The target was bacterial aspartate 1-decarboxylase.

Target sequence: MLRTLLKAKLRGGRLTGTELHYEGSIAIDRRLMEAADILAGEQVHVLNLSNGSRLITYAIPAPAASGALALRGAAARLGQTGDEVILLTYAQVDDLEARSFRSRVVHLGKHNRLAGKTPKRKA

Starting minibinder sequence: GDDDYLYELIVDDDGDGDDFRVYIKVDDEYDDYYIYIFYNNEEHIFYVERGDITLEQLAQFAEEAYLVHRDEDDIDAFIDDFFDDVERANQ

The predicted pose of the binder on its target:
């Protein structure tokens, strides 16, 4: 028997943009995708805490360390910049593996960054 | 590849499956600490700028987080409060 289990959660994020005239997806900072083990094209559920909506779309990479979380295409109608969101991915896991299956939670800081680089001072 | 952790805390609770683990390393590409915390069958991933906190402070945090978890206190709130404090102190 296969179970649908939470694979990854990105929490503490806020939408950085909406782009109606692009192909539908969510653009996600590639560094966040790598931390959460999310592949390009992978199905993503977006829970919008600001308006209560839930949408299902797919991930496309945005520049690493940009903090990008941007809804594109028709999905752009279901949120606005600044909305607080949680991104979820799921896995189909066989019963034998399900008991040892581990979910991953990636915690985002300000501006959706895992961390930022502080510019080094020049002498 | 193989990770060279700067700090490891590994507590395997004998017989009850309540493992607790903390791993800390440097992410050289972004000059961050990578912080991995495992409890309650969940992997929690944090990154912190190396200028915002010392490894000694992170190690002390890891030990305190274990005690909060061991004592069945609210570890989620403890961890959130800790990293909120780090951000606040570095504004």
């Amino acid at each position: 028997m296969l179970r649908t289990l939470l694979k990854a959660k990105l929490r503490g994020g806020r939408l950085t943009g909406t782009e109606l005239h692009y192909e539908g997806s969510i653009a996600i900072d590639r560094r966040l995708m790598e931390a959460a083990d999310i592949l390009a094209g992978e199905q993503v559920h977006v829970l919008n805490l600001s308006n209560g909506s839930r949408l299902i779309t797919y991930a496309i990479p945005a520049p690493a360390a940009s903090g990008a979380l941007a809804l594109r295409g028709a999905a752009a109608r279901l949120g606005q910049t600044g909305d607080e969101v949680i991104l979820l991915t799921y896995a189909q896991v066989d019963d034998l593996e399900a008991r040892s299956f581990r979910s991953r939670v990636v915690h985002l800081g300000k501006h959706n960054r895992l961390a930022g680089k502080t510019p080094k001072r020049k002498a | 590849g193989d990770d060279d952790y700067l700090y490891e805390l590994i507590v395997d609770d004998d017989g009850d499956g309540d493992d607790f683990r903390v791993y800390i390393k440097v992410d050289d590409e972004y000059d961050d600490y990578y912080i991995y915390i495992f409890y309650n069958n969940e992997e929690h991933i944090f990154y912190v700028e190396r200028g915002d906190i010392t490894l000694e402070q992170l190690a002390q945090f890891a030990e305190e987080a274990y005690l909060v978890h061991r004592d069945e206190d609210d570890i989620d709130a403890f961890i959130d409060d800790f990293f909120d404090d780090v951000e606040r102190a570095n504004q």

All structures and changes in binding described here were predicted by computation, and none was checked by measurement.

Design 1 made p.Asn41Ile and p.Phe46Ser in the starting binder, the first baseline. Loop residue Asn41 had formed a backbone hydrogen bond with target Ser103, while Phe46, in strand 4, lay against target His107. The variant was predicted to be a much weaker binder and was dropped. Ile41 kept the backbone bond, but Ser46 only grazed target His107 and Leu114, and binder Ile45 lost contact with target Val106. Removing the aromatic ring may have loosened the packing, although the substitutions were not tested separately.

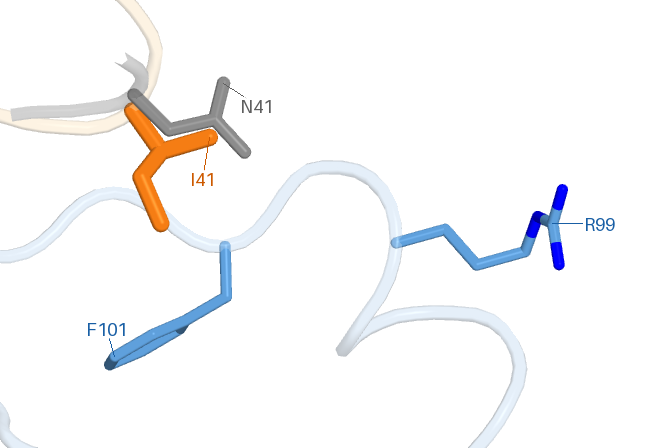
The p.Asn41Ile substitution near target Arg99 and Phe101, with the old side chain gray, the new one orange and target residues blue. Only one of the repeated predictions is pictured each time, with dashes for its possible hydrogen bonds; some don't hold up in repeat predictions, and the text doesn't count them.

Design 2 combined p.Tyr39Thr in a loop with p.Asp76Ser and p.Phe83Ile in helix 2. None of the old residues had touched the target consistently. The predicted consequence for complex formation was a gain, and this became the baseline. The Thr39 backbone hydrogen-bonded to target Arg102, Ser76 rested against target Arg11, and Ile83 against target His107. Binder His44 and Ile79 also packed against that histidine, while Phe46 left it. Smaller side chains may have let helix 2 settle closer, but no substitution could be credited individually.

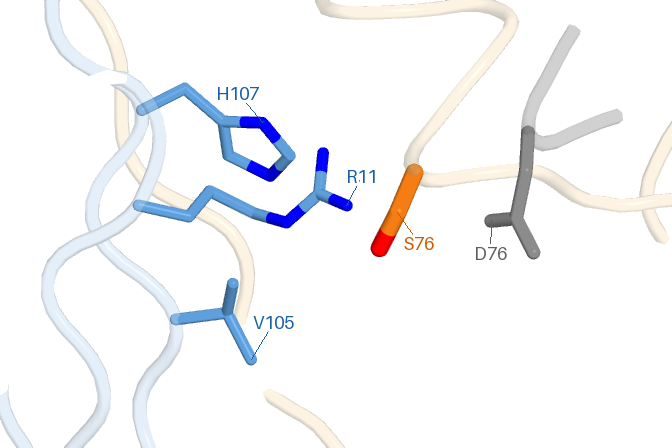
The p.Asp76Ser substitution with target Arg11, Val105 and His107.

Design 3 introduced p.Asn40Glu in a binder loop, where the asparagine had brushed target Phe101 and Arg102. Modelling suggested essentially unchanged binding, so the baseline stayed. Glu40 made only glancing contact with Arg102. An opposite charge nearby apparently offered little without a salt bridge.

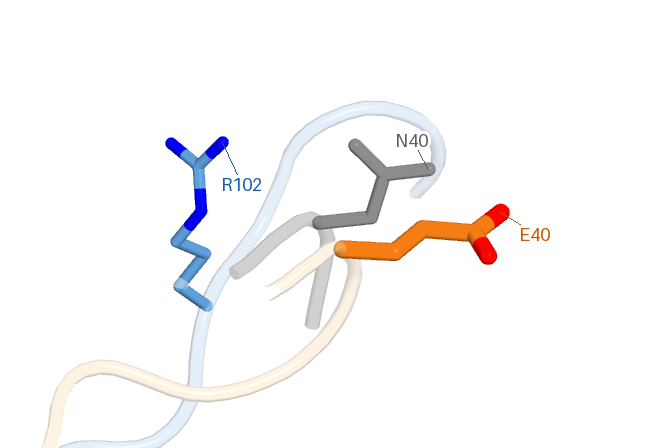
The p.Asn40Glu substitution beside target Arg102.

Design 4 placed p.Glu42Pro in binder strand 4, where the glutamate had leaned on target Val105. This variant was expected to bind far more weakly than the baseline and was discarded. No reliable bound arrangement emerged. Proline restricts the backbone and lacks an amide hydrogen, so it probably distorted the strand that paired with target Ser103, Val105 and His107.

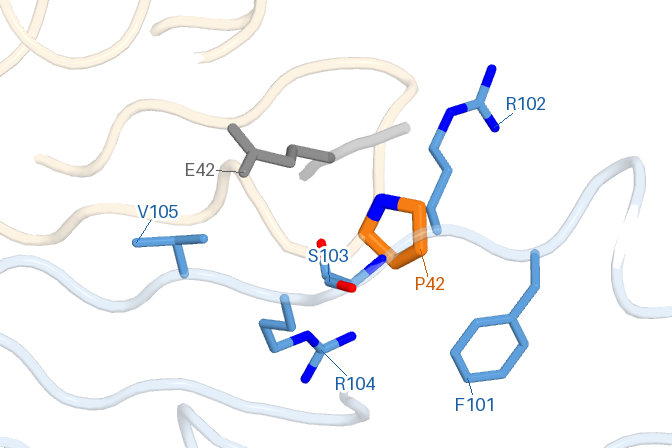
The p.Glu42Pro variant laid onto the earlier pose, with target Phe101 through Val105.

Design 5 brought together p.Tyr30Glu, p.Thr39Ile and p.Ser76Asp. Loop residue Tyr30 had packed against target Arg31, the Thr39 backbone had bonded to target Arg102, and Ser76 had touched target Arg11. The computed effect on complex formation was a large loss, and the baseline was kept. The binder could not be placed with confidence, so the cause remained unclear. Glutamate and aspartate might seem natural partners for arginines, but here complementary charges were not enough.

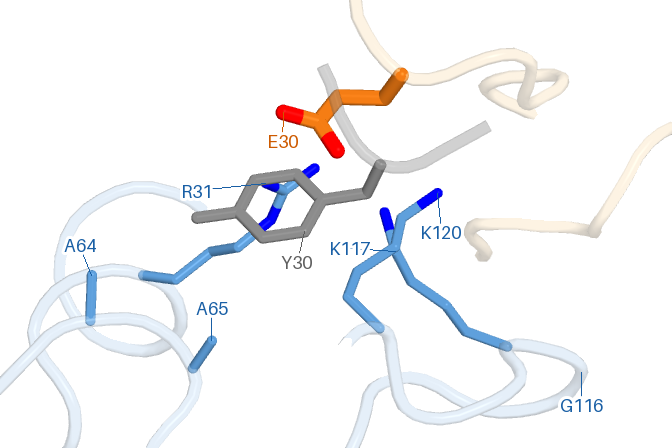
The p.Tyr30Glu substitution with target Arg31, Ala64, Ala65, Gly116, Lys117 and Lys120.

Design 6 changed binder loops through p.Glu29Ser and p.Asn41Tyr. Glu29 had lacked a lasting target contact, and Asn41 had made its backbone bond to target Ser103. The calculations pointed to similar binding, and neither substitution was retained. Ser29 stayed unengaged and Tyr41 preserved the bond, as a main-chain interaction can with different side chains. Elsewhere, binder Asp19 gained a salt bridge to target Arg102 and binder Glu49 a hydrogen bond to target Gly116, without evident benefit.

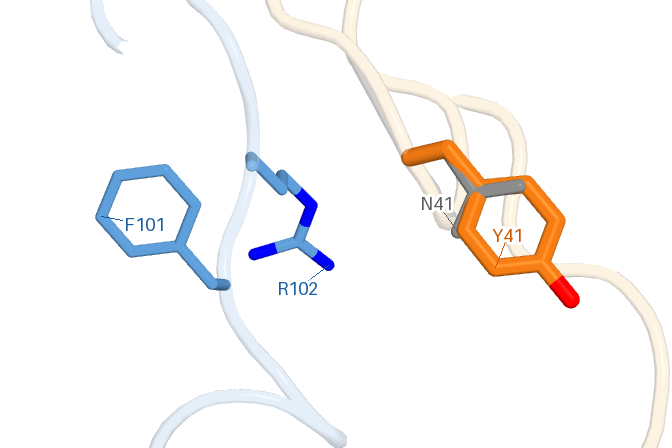
The p.Asn41Tyr substitution near target Phe101 and Arg102.

Design 7 paired p.Arg21Lys in strand 2 with p.Ile79Arg in helix 2. Arg21 had sat near the like charge of target Arg102, and Ile79 had packed against target His107. The variant was modelled as a much weaker binder and was set aside. Lys21 had no persistent contact, and Arg79 hydrogen-bonded to the backbone of target Leu108. Binder Phe46 and Ser76 gained contacts with His107, but binder Asp80 and Ile83 lost theirs, and Asp80 also lost its salt bridge to target Arg11. Replacing isoleucine's compact shape plausibly disturbed the helix's fit, though a contribution from Lys21 could not be excluded.

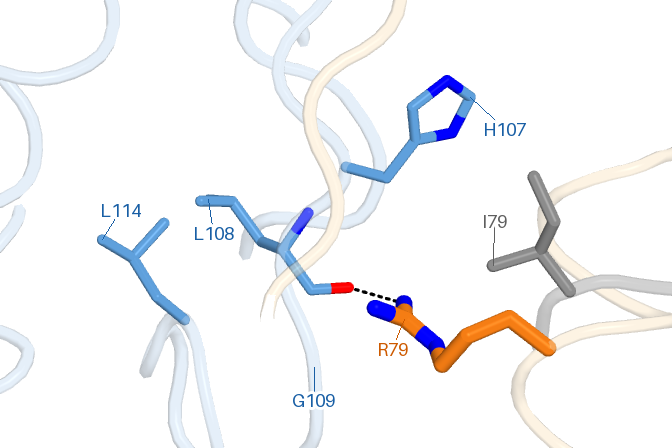
The p.Ile79Arg substitution with target His107, Leu108, Gly109 and Leu114, the old binder laid onto the new pose.

Design 8 tested p.Glu29Tyr, at the binder loop position where glutamate had no regular partner on the target. Complex formation was predicted to be little affected, and the baseline stood. Tyr29 lay against target Pro119. Aromatic rings often pack well on proline, but this contact was perhaps too peripheral to matter.

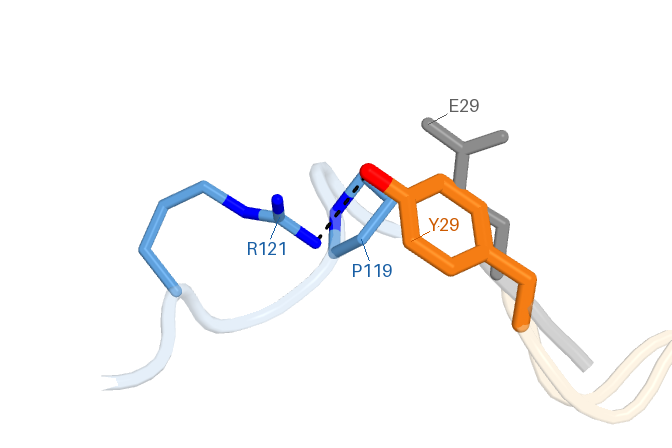
The p.Glu29Tyr substitution with target Pro119 and Arg121.

Design 9 joined p.Glu29Ser to p.Asp32Asn. Glu29 had been unengaged, whereas Asp32, in strand 3, had formed a salt bridge with target Arg31 and touched target Ala115. Modelling indicated about the same binding, and the baseline was unchanged. Ser29 found no partner and Asn32 only skimmed Ala115. The binder shifted, with its Asp27 and Tyr30 also releasing Arg31, while its Glu49 formed a salt bridge with target Arg113. That new pairing may have offset the losses.

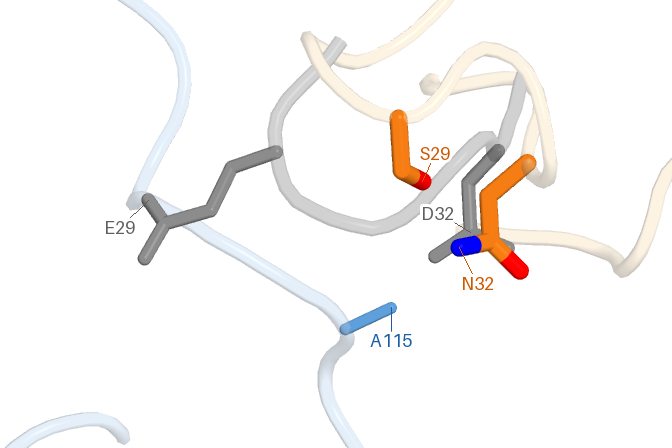
The p.Asp32Asn and p.Glu29Ser substitutions with target Ala115, the old binder laid onto the new pose.

Design 10 carried the loop substitutions p.Asn41Phe and p.Ile53Val. Asn41 had bonded through its backbone to target Ser103, and Ile53 had made no stable target contact. The variant was predicted to be a stronger binder and became the baseline. Phe41 kept the same bond and Val53 remained unengaged. The contacts did not explain the improvement, which could not be assigned to either substitution alone.

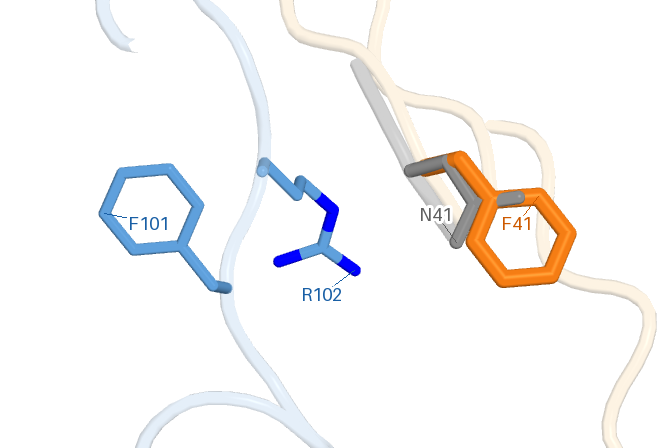
The p.Asn41Phe substitution near target Phe101 and Arg102.

Design 11 made p.Tyr47Ala in binder strand 4, where the tyrosine had rested on target Leu114. The computed result for complex formation was a gain, and the substitution was carried forward. Ala47 still packed against Leu114 and now also formed a backbone-to-backbone hydrogen bond with it, although binder Tyr30 lost contact with target Pro119. Removing the bulky ring probably allowed the main chains to approach each other.

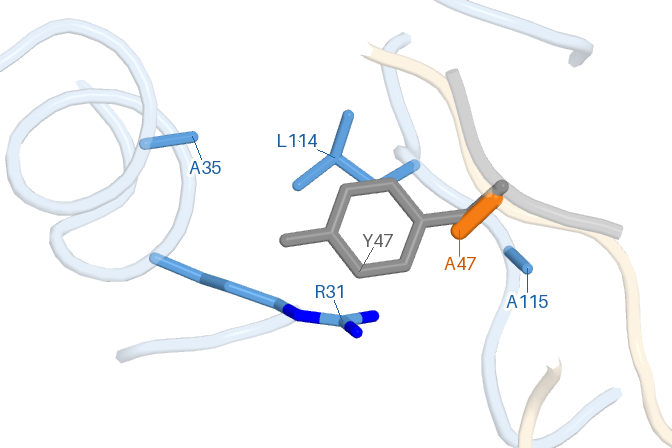
The p.Tyr47Ala substitution with target Arg31, Ala35, Leu114 and Ala115.

Design 12 combined p.Tyr30Gly, p.Asn40Gln and p.Glu43Pro. Tyr30 had packed against target Arg31 and Ala65, and Asn40 had grazed target Phe101 and Arg102. Glu43, in strand 4, had made backbone bonds with target Ser103 and Val105, and both packed against and formed a salt bridge with target Arg104. The prediction was far poorer binding, so the baseline remained.

Gly30 lost its contacts and Gln40 scarcely reached Arg102. Pro43 kept the Val105 bond and touched Ser103 and Arg104, but lost the Ser103 bond and the salt bridge. Binder Asp19 and Phe38 also released target Arg102, and binder Asp32 its bridge to Arg31. Proline's missing amide hydrogen and the loss of the tyrosine ring were both plausible causes.

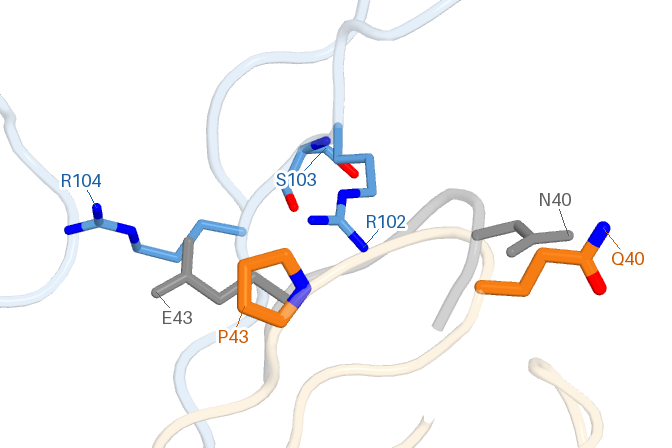
The p.Glu43Pro and p.Asn40Gln substitutions with target Arg102, Ser103 and Arg104.

Design 13 introduced p.Ile79Leu in binder helix 2, where isoleucine had lain against target His107. The variant was expected to be a far weaker binder and was not kept. Leu79 had no sustained target contact. Binder Phe46 regained His107, but binder His44 stopped packing there, Ser76 left target Arg11, and Asp19 lost its bridge to target Arg102. Leucine and isoleucine differ only in branching, so this position, as with arginine earlier, seemed sensitive to shape.

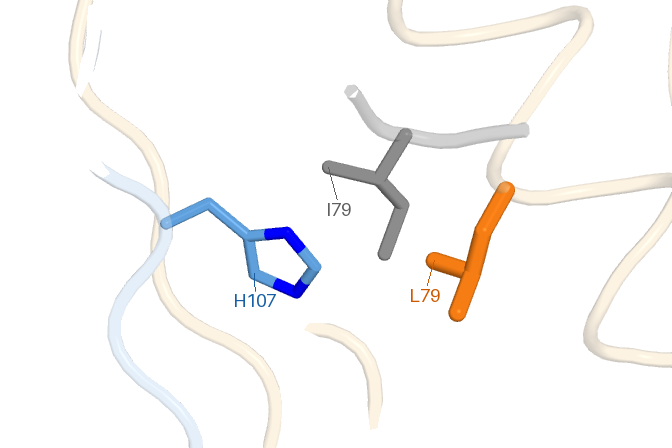
The p.Ile79Leu substitution beside target His107.

Design 14 made p.Asp27Tyr in binder strand 2, replacing a salt-bridge partner of target Arg31. The predicted consequence for complex formation was a large loss, and the baseline was retained. No dependable pose was found. Lost charge, added bulk or both may have been responsible. Since design 9 had tolerated losing this bridge, the bridge alone was an incomplete explanation.

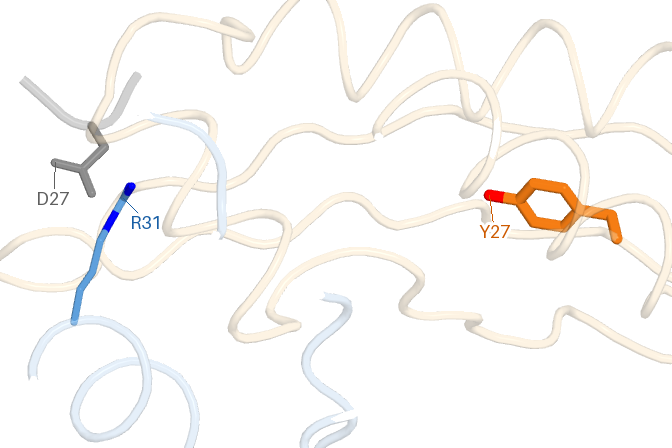
The p.Asp27Tyr variant laid onto the earlier pose, with target Arg31.

Design 15 paired p.Asn40Glu with p.Glu43Met. Asn40 had lightly touched target Phe101 and Arg102, while Glu43 had engaged target Ser103 and Val105 through its backbone and Arg104 through its side chain. Modelling suggested comparable binding, and the baseline stayed. Glu40 again only brushed Arg102. Met43 lost the salt bridge but preserved the backbone bonds and the packing on Arg104. With new contacts elsewhere, including binder Ile45 on target Ala35, the charge appeared dispensable.

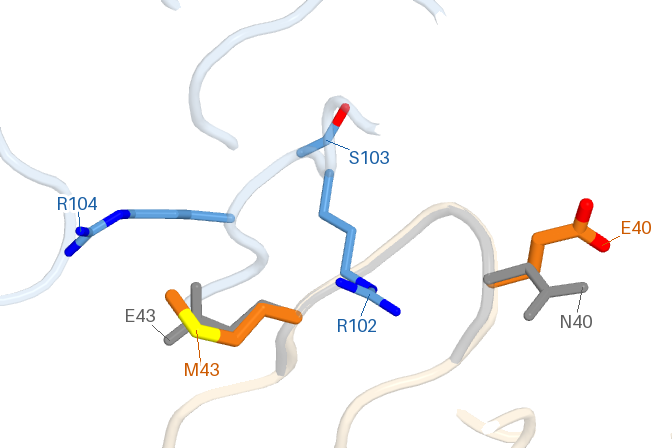
The p.Glu43Met and p.Asn40Glu substitutions with target Arg102, Ser103 and Arg104.

Design 16 combined p.Glu43Thr, p.Glu49Met and p.Ile79Leu. Glu43 had engaged target Ser103 through Val105, Glu49 in strand 4 had touched target Gly116, and Ile79 had packed against target His107. The variant was computed to bind much more weakly and was discarded. Its placement on the target was uncertain. Leu79 had already been unfavorable alone, so little could be inferred about Thr43 or Met49.

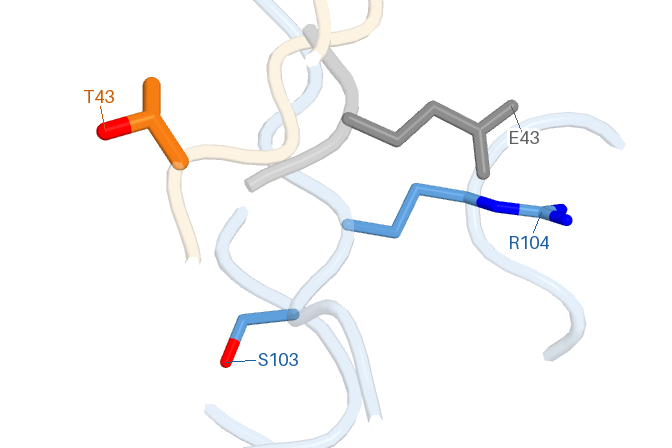
The p.Glu43Thr variant laid onto the earlier pose, with target Ser103 and Arg104.

Design 17 tested p.Asp84Glu in binder helix 2, where the aspartate had no consistent target contact. No real difference in complex formation was predicted, and the baseline stood. Glu84 was equally unengaged, though binder Glu49 gained contact with target Lys117. Lengthening an acid that did not engage the target presumably changed little.

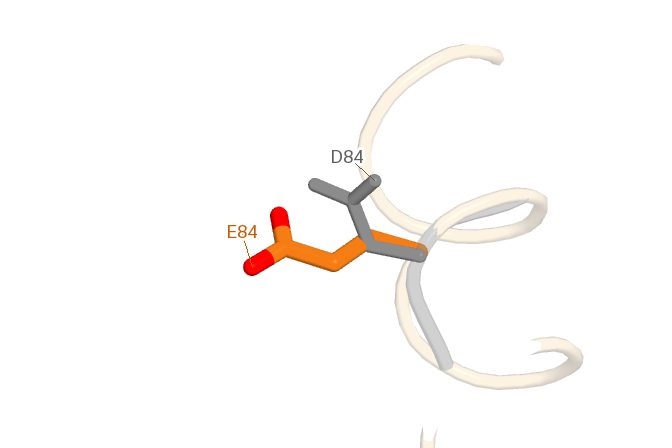
The p.Asp84Glu substitution, with no target residue close enough to be drawn.

The best overall was design 11, carrying p.Tyr39Thr, p.Asn41Phe, p.Tyr47Ala, p.Ile53Val, p.Asp76Ser and p.Phe83Ile. It had a confidently modelled interface and was predicted to bind far better than the starting binder.

Final sequence: GDDDYLYELIVDDDGDGDDFRVYIKVDDEYDDYYIYIFTNFEEHIFAVERGDVTLEQLAQFAEEAYLVHRDEDDISAFIDDFIDDVERANQ

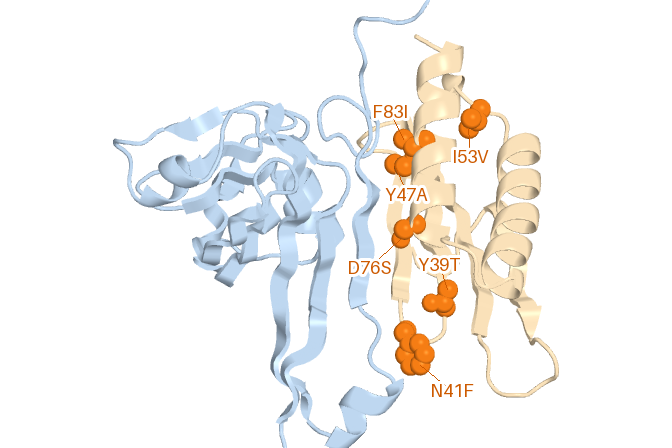
The final complex, with the target pale blue, the binder pale orange and side chains that differ from the start as orange spheres.

The predictions favored, above all, intact backbone pairing of binder positions 41, 43 and 45 with target Ser103, Val105 and His107. A small alanine at binder position 47 extended the backbone bonding to target Leu114. Position 43 accepted a long side chain, glutamate or methionine, against target Arg104. Designs with proline at binder position 42 or 43 fared poorly.

Around target His107, the predictions favored binder His44 and compact hydrophobic packing from helix 2, particularly Ile79, where leucine or arginine was best avoided. Thr39, Ser76 and Ile83 were favored as a group, and Phe41 and Val53 as a pair.

The target's arginines were met by binder acids: Asp27 and Asp32 at Arg31, Asp19 at Arg102, and Asp80 at Arg11. The predictions supported keeping Asp27 rather than a bulky aromatic and, less certainly, the Tyr30 ring against target Arg31. The substitutions tried at binder positions 29, 40 and 84 offered no predicted benefit, and backbone fit and side-chain shape seemed to matter more than added charge.